# Reading an antibody interface on an AMP-binding enzyme domain

The binder covers a helix and neighbouring loops on the target, an AMP-binding enzyme C-terminal domain-containing protein from a Hydrogenedentes bacterium. Every structure here is computed, and every binding outcome is inferred from those structures without measurement.

Target sequence: MSYKVIEETLLKHPDVVEVCAIAVPKPSKEREAKAFVVLREGRKATAEELKEFLCSQVNGLSEKVEVQVIDELPKSSTGAVLRRELVKLC

Starting antibody Fv: VH: QVQLQESGPGLVKPSETLSVTCTVSGGSISSGPSLLGWIRQPPGKGLEWIGSIFLSGFAFYNPSLKSRVTISVDTSKNQFSLKLSSVTAADTAVYYCARWNLEVKSDSGGYTRGESFHWGQGTLVTVSS VL: DIQMTQSPSTLSASVGDSVTITCRASQSINSRLAWYQQKPGKAPKLLIYKATTLQSGVPSRFSGSGSGTEFTLTISSLQPDDFATYYCQQYNITPFTFGQGTKLEIK

Here is the predicted structure of the unmutated complex.
Amino acid sequence: MSYKVIEETLLKHPDVVEVCAIAVPKPSKEREAKAFVVLREGRKATAEELKEFLCSQVNGLSEKVEVQVIDELPKSSTGAVLRRELVKLC
Amino acid sequence: QVQLQESGPGLVKPSETLSVTCTVSGGSISSGPSLLGWIRQPPGKGLEWIGSIFLSGFAFYNPSLKSRVTISVDTSKNQFSLKLSSVTAADTAVYYCARWNLEVKSDSGGYTRGESFHWGQGTLVTVSS
Amino acid sequence: DIQMTQSPSTLSASVGDSVTITCRASQSINSRLAWYQQKPGKAPKLLIYKATTLQSGVPSRFSGSGSGTEFTLTISSLQPDDFATYYCQQYNITPFTFGQGTKLEIK
């Protein structure tokens, strides 16, 4: 599973500002990865829309990827995304 | 029960723009997450997906139709539309609108793709001089 | 692009027969396959989605099987209403594509 491809694909959606995709800590057939998406203010895209677009562009994702819209990505004082904080949201 | 009805011009001259509108009735186009689409069928031939649009207004298209196609949605009118520019006789077809439901929650707490959709009745558009 | 190839193109059968129509994808579509029935002058009608799941209101004599690249639609105990053209469609990867169709004719 290419997390970079997931992130790059979701960033093609005009409502999407930031994306971080991670492996889920307890994977199953229907839950291997999760993409956390931050939208532009006032935008209407839904998790369902973003997942449908992603899965229609990248073969092999099927039902293995979740998408969640969040207000902001957790970041360090230097601006790096804190993936360990995102794991807690899984 | 949601129903879809196409409204089109019937006849379009070559090089002009073909425009078809789909009106949703029996419910709101915005009643749940959905993917709205256009499919066409030349008389006596098979089916071709033209493109689709999300309620957010984000559309994507069959590469075979590239820059000639625009799909738009107007939720206030309960409608979505297809425009196909620079038409030729090869664009003569029955044009169908369709709606795909996206909201199916899996047992794992995730979401899955839509599992069912309805088609409109279709409208024939003929491209002729 | 994923090409969908149906066989046969035309199938003759009698009321009461059982028939099988096949659909092959040029690359894996997992189970993201739909089957449609179309009668002249009418829109396609969804029969089966996710390769095997029967759409509500469709008679149980229709069944689907397969995954990956090879799929079948089986119609057991054909009724007069079943003589129509059948299409498969993949909805896994854009562009979404249809098979060329199978015309089921009365013998």

Numbering is sequential along each chain, and residues marked heavy or light belong to the antibody. The covered helix presents target Glu48, Glu49, Glu52, Phe53, Ser56 and Gln57, with His13, Pro14 and Asn59 in nearby loops. Each mutant is made from and compared with the parent sequence, the best design so far.

## Mutant 1

Problem: What happens with tyrosine in place of heavy Phe54 and glycine in place of light Asn92?

Solution: Predicted binding is greatly reduced, and no reliable pose emerges. Heavy Phe54 rests against target Glu49, Glu52 and Phe53 in the parent, while light Asn92 hydrogen-bonds to target Asn59. Either mutation could be responsible.

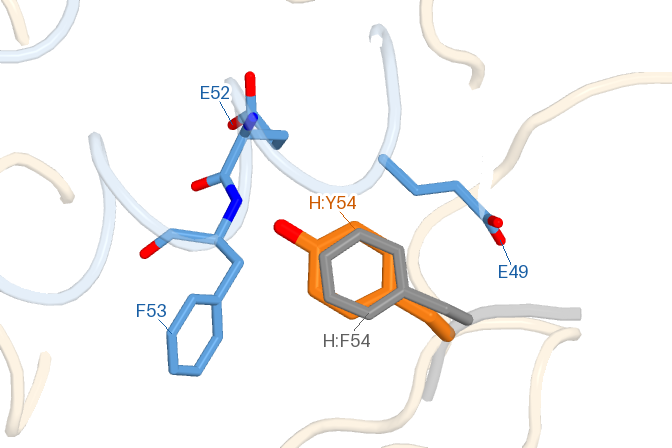
Tyrosine in place of heavy Phe54, with the old side chain gray, the new one orange, and target Glu49, Glu52 and Phe53 blue. Each close-up shows one of several predicted models, with close polar atoms joined by dashes; the text counts only contacts that most of the models share.

## Mutant 2

Problem: What does arginine in place of heavy Trp100 do?

Solution: It is predicted to improve binding. The tryptophan only lies against target Glu52, whereas arginine forms a salt bridge with it. Heavy Arg113 gives up its own bridge to that glutamate, so position 100 may be the better place for the positive partner. This mutant becomes the parent sequence.

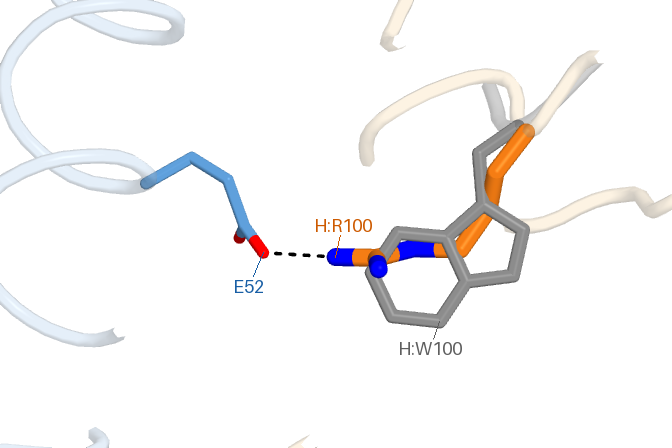
Arginine in place of heavy Trp100, with target Glu52.

## Mutant 3

Problem: How does glutamine in place of light Thr94 fare?

Solution: It ranks far worse. The backbone-to-backbone hydrogen bond with target Ser56 survives, but threonine's further bonds to the Ser56 backbone and to target Gln57 disappear. Its short, hydroxyl-bearing side chain probably fits a spacing that glutamine overshoots. Salt bridges also rearrange, and heavy Glu103 approaches the like-charged target Glu48.

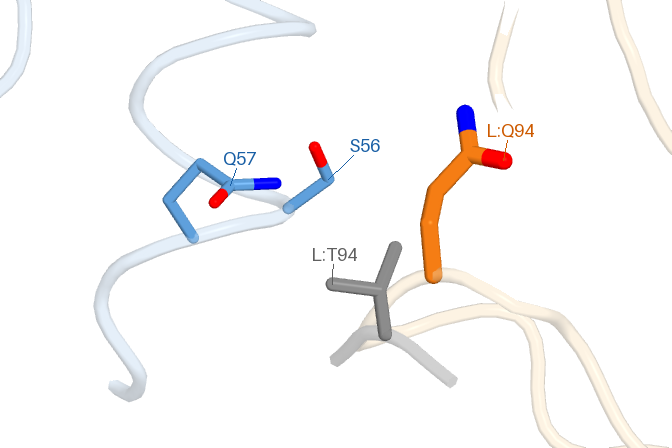
Glutamine in place of light Thr94, with target Ser56 and Gln57.

## Mutant 4

Problem: What follows from leucine in place of heavy Phe54, tyrosine in place of heavy Phe58, isoleucine in place of heavy Val104 and tryptophan in place of light Thr94?

Solution: This is a much poorer predicted binder, with no dependable pose. In the parent, both phenylalanines meet target Phe53, heavy Val104 meets target Glu48, and light Thr94 supplies hydrogen bonds. The effects cannot be separated.

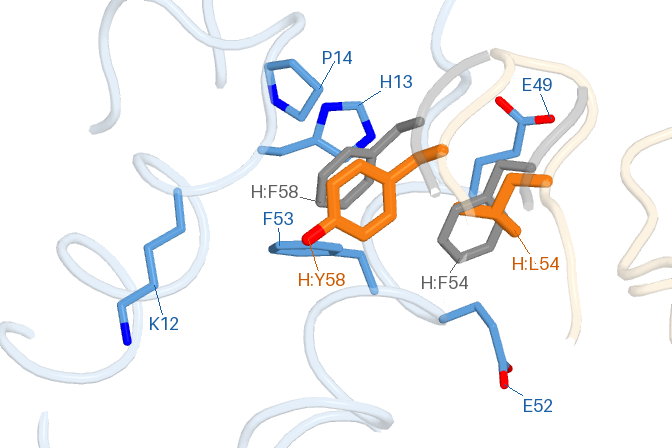
Tyrosine in place of heavy Phe58 and leucine in place of heavy Phe54, with target His13, Pro14, Glu52 and Phe53.

## Mutant 5

Problem: What about tyrosine in place of heavy Phe58 alone?

Solution: The added hydroxyl is predicted to impair binding severely. The ring keeps target Pro14 and Phe53 but leaves His13, and the pose shifts. Heavy Phe54 loses target Phe53, and light Thr94 loses its bond to target Gln57. This largely nonpolar spot seems to lack room for the hydroxyl.

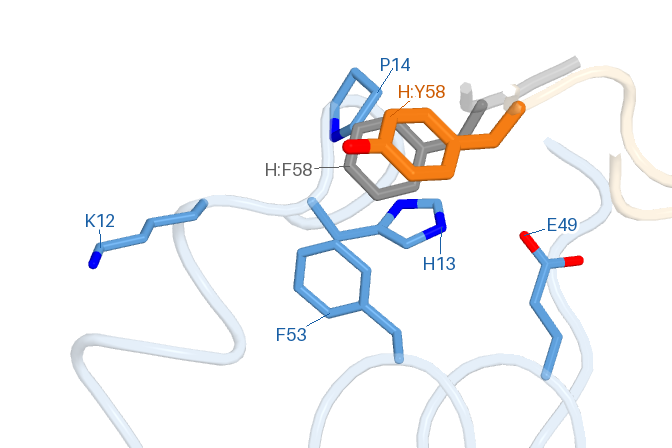
Tyrosine in place of heavy Phe58, with target His13, Pro14 and Phe53.

## Mutant 6

Problem: What is the effect of aspartate in place of heavy Glu115 and tyrosine in place of light Phe96?

Solution: Predicted binding is improved. Neither acid at heavy 115 makes steady contact with the target, and both rings at light 96 rest on target Ser56, so the contacts do not explain the gain. Both mutations enter the parent sequence.

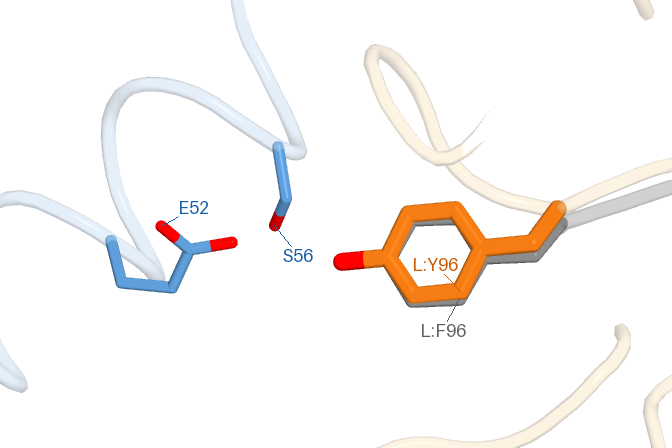
Tyrosine in place of light Phe96, with target Glu52 and Ser56.

## Mutant 7

Problem: What comes of tyrosine in place of heavy Phe54, threonine in place of heavy Glu103, glutamate in place of light Asn30 and glutamine in place of light Asn92?

Solution: The combination ranks far worse. Heavy Tyr54 trades packing against target Phe53 for a hydrogen bond to its backbone, and heavy Thr103 settles against target Glu48. Light positions 30 and 92 lose their hydrogen bonds to target Ser62 and Asn59, respectively, and light Thr94 releases target Gln57. These losses plausibly outweigh the new contacts.

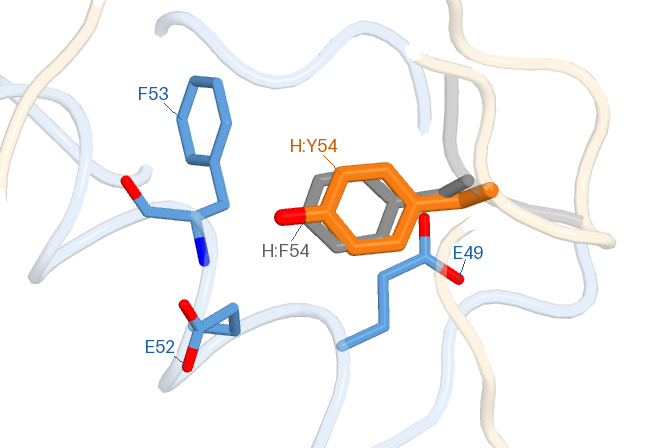
Tyrosine in place of heavy Phe54, with target Glu49, Glu52 and Phe53.

## Mutant 8

Problem: How does the antibody respond to aspartate in place of heavy Ser56, leucine in place of heavy Phe58, arginine in place of light Ser28 and alanine in place of light Thr94?

Solution: Predicted binding is sharply reduced. Heavy Asp56 exchanges serine's hydrogen bond to target Glu49 for one to His13, and sits near the negative target Asp15. Light Ala94 keeps only the backbone bond to target Ser56. Heavy Leu58 and light Arg28 retain their predecessors' contacts, making charge repulsion and lost hydrogen bonds the likelier causes.

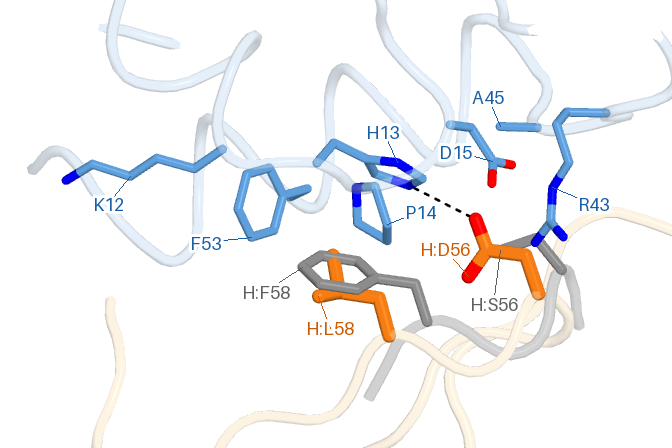
Aspartate in place of heavy Ser56 and leucine in place of heavy Phe58, with target His13, Pro14, Asp15 and Phe53.

## Mutant 9

Problem: What happens with glutamine in place of heavy Phe60, valine in place of heavy Thr112, isoleucine in place of light Thr53 and phenylalanine in place of light Thr94?

Solution: The result is a poorer predicted binder. Heavy 60 goes from grazing target Ser56 to lying against target Phe53, while heavy 112 and light 53 still lack steady contacts. Light Phe94 retains only the backbone bond to target Ser56, so the missing hydroxyl may again contribute.

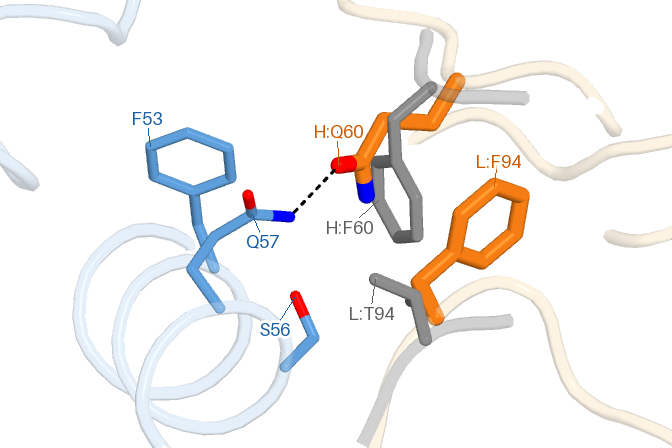
Phenylalanine in place of light Thr94 and glutamine in place of heavy Phe60, with target Phe53, Ser56 and Gln57.

## Mutant 10

Problem: What results from aspartate in place of heavy Leu35, leucine in place of heavy Ser56, tyrosine in place of heavy Phe60 and threonine in place of light Ser28?

Solution: It ranks far worse, and its placement is uncertain. In the parent, heavy Leu35 and Phe60 only brush the target, and light Ser28 bonds to target Asn59 through its backbone. Heavy Asp35 may bring negative charge near target Glu52, and heavy Leu56 cannot supply serine's hydrogen bond to target Glu49.

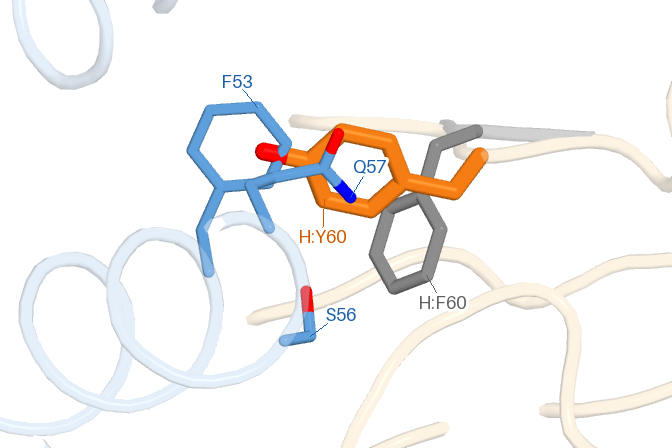
Tyrosine in place of heavy Phe60, laid onto the earlier design's pose, with target Phe53, Ser56 and Gln57.

## Mutant 11

Problem: What about asparagine in place of heavy Leu35, threonine in place of light Asn30, lysine in place of light Arg32 and arginine in place of light Thr94?

Solution: These mutations are predicted to impair binding greatly, leaving no trustworthy pose. In the parent, heavy Leu35 skims target Glu52, light Arg32 forms a salt bridge with it, and light Asn30 bonds to target Ser62. Replacing light Thr94 is a plausible cause, given Mutant 3, but is not isolated here.

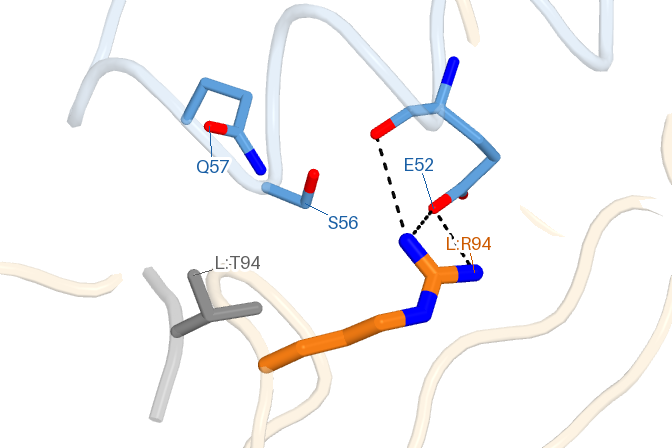
Arginine in place of light Thr94, with target Glu52, Ser56 and Gln57.

## Mutant 12

Problem: What is the effect of proline in place of heavy Glu103, glutamate in place of heavy Lys105, proline in place of heavy Asp107 and leucine in place of light Ile93?

Solution: Predicted binding is reduced. Light Leu93 keeps target Ser56, Val58 and Asn59 and adds Gln57. However, the charge reversal at heavy 105 removes a salt bridge with target Glu66. The prolines gain no contacts and might constrain the third heavy-chain loop unfavorably.

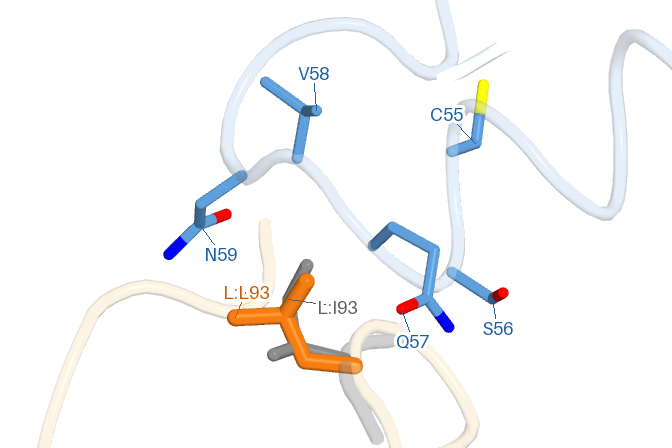
Leucine in place of light Ile93, with target Ser56, Gln57, Val58 and Asn59.

## Mutant 13

Problem: How do isoleucine in place of heavy Phe54 and serine in place of light Asn92 fare?

Solution: They give a far poorer predicted binder that cannot be placed reliably. Isoleucine lacks the flat ring that meets target Phe53, and serine may be too short to reach target Asn59. As in Mutant 1, either could matter.

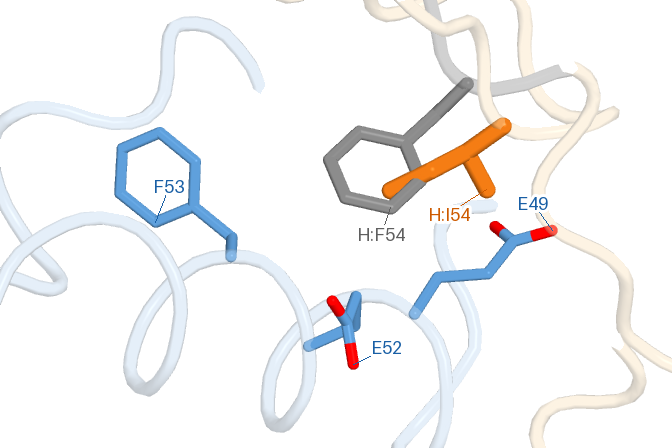
Isoleucine in place of heavy Phe54, with target Glu49, Glu52 and Phe53.

## Mutant 14

Problem: What follows from tyrosine in place of heavy Leu102, threonine in place of heavy Ser106, serine in place of light Asn30 and lysine in place of light Arg32?

Solution: This mutant ranks better. Heavy Leu102 meets only target Glu52, whereas tyrosine spans Glu48, Glu49 and Glu52. Heavy Lys105 gains a hydrogen bond to the backbone of target Glu30, and heavy 106 still makes no steady contact. The light-chain mutations give up the hydrogen bond to target Ser62 and the bridge to Glu52. Broader ring packing may compensate, although no single mutation can be credited. All four enter the parent sequence.

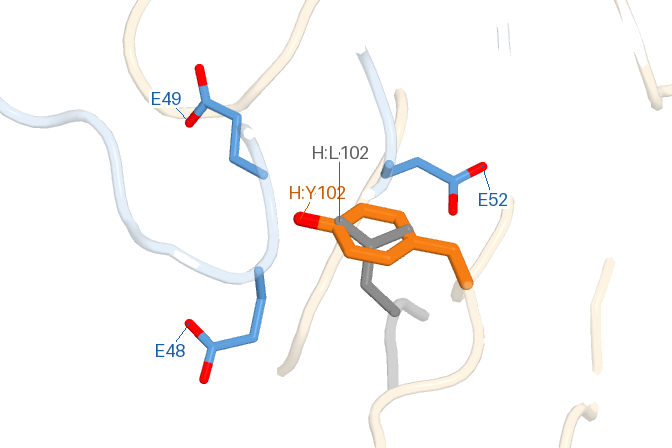
Tyrosine in place of heavy Leu102, with target Glu48, Glu49 and Glu52.

## Mutant 15

Problem: What comes of threonine in place of heavy Ser56 and glutamate in place of heavy Tyr102?

Solution: Predicted binding is greatly reduced, with no credible pose. Heavy Glu102 would probably be repelled by the target glutamates that tyrosine covers. Threonine's extra methyl might also crowd the spot where heavy Ser56 meets target Lys44 and Glu49.

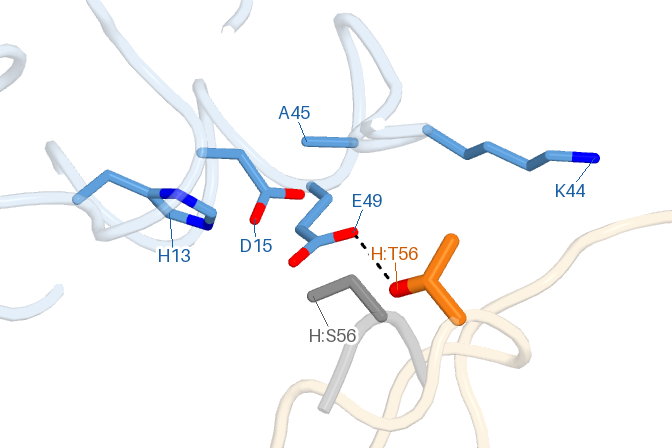
Threonine in place of heavy Ser56, with target Lys44, Ala45 and Glu49.

## Mutant 16

Problem: What happens with serine in place of heavy Phe54, lysine in place of heavy Phe58, tryptophan in place of heavy Phe60 and tyrosine in place of light Ile93?

Solution: It ranks far worse and adopts a different pose. Heavy Ser54 and Lys58 leave target Phe53 for the vicinity of Cys55, and heavy Trp60 meets target Glu52 and Cys55. Light Tyr93 moves from the stretch around target Val58 to Thr46. Losing both aromatic rings probably removes an anchor for the original orientation.

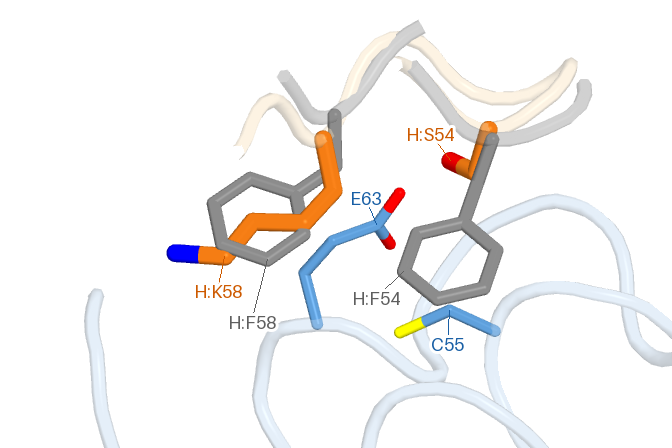
Lysine in place of heavy Phe58 and serine in place of heavy Phe54, with the old binder laid onto the new pose and target Cys55 and Glu63 drawn.

## What this target wants

Mutant 14, which also carries the mutations of Mutants 2 and 6, is the best design. It is a far better predicted binder than the starting antibody, and its interface is modelled with confidence.

Final sequence: VH: QVQLQESGPGLVKPSETLSVTCTVSGGSISSGPSLLGWIRQPPGKGLEWIGSIFLSGFAFYNPSLKSRVTISVDTSKNQFSLKLSSVTAADTAVYYCARRNYEVKTDSGGYTRGDSFHWGQGTLVTVSS VL: DIQMTQSPSTLSASVGDSVTITCRASQSISSKLAWYQQKPGKAPKLLIYKATTLQSGVPSRFSGSGSGTEFTLTISSLQPDDFATYYCQQYNITPYTFGQGTKLEIK

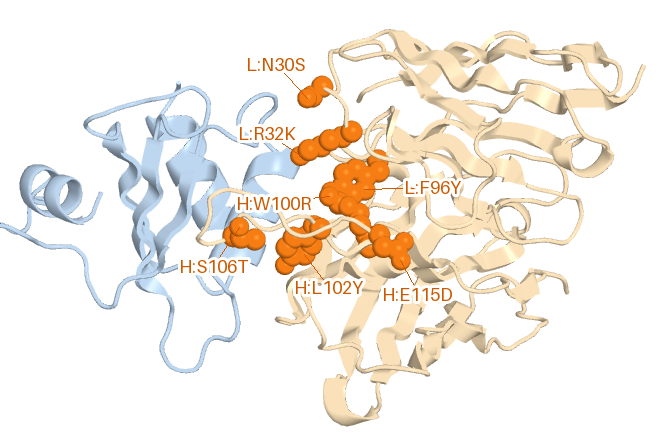
The whole final complex, with the target pale blue, the binder pale orange and side chains that differ from the start as orange spheres.

The predictions favor phenylalanines at heavy 54 and 58 against target Phe53 and its neighbours, though only position 58 is tested alone. Along the acidic helix, they favor arginine at heavy 100 for target Glu52, a broad uncharged ring at heavy 102, and a small hydrogen-bond donor at heavy 56 for target Glu49. On the light chain, they favor threonine at 94 for target Ser56 and Gln57, an aliphatic side chain at 93, and asparagine at 92 for target Asn59.

They disfavor a hydroxyl on heavy Phe58 and every tested replacement of light Thr94. Less certainly, since these changes come in combinations, they disfavor new negative charges facing the target's acidic residues.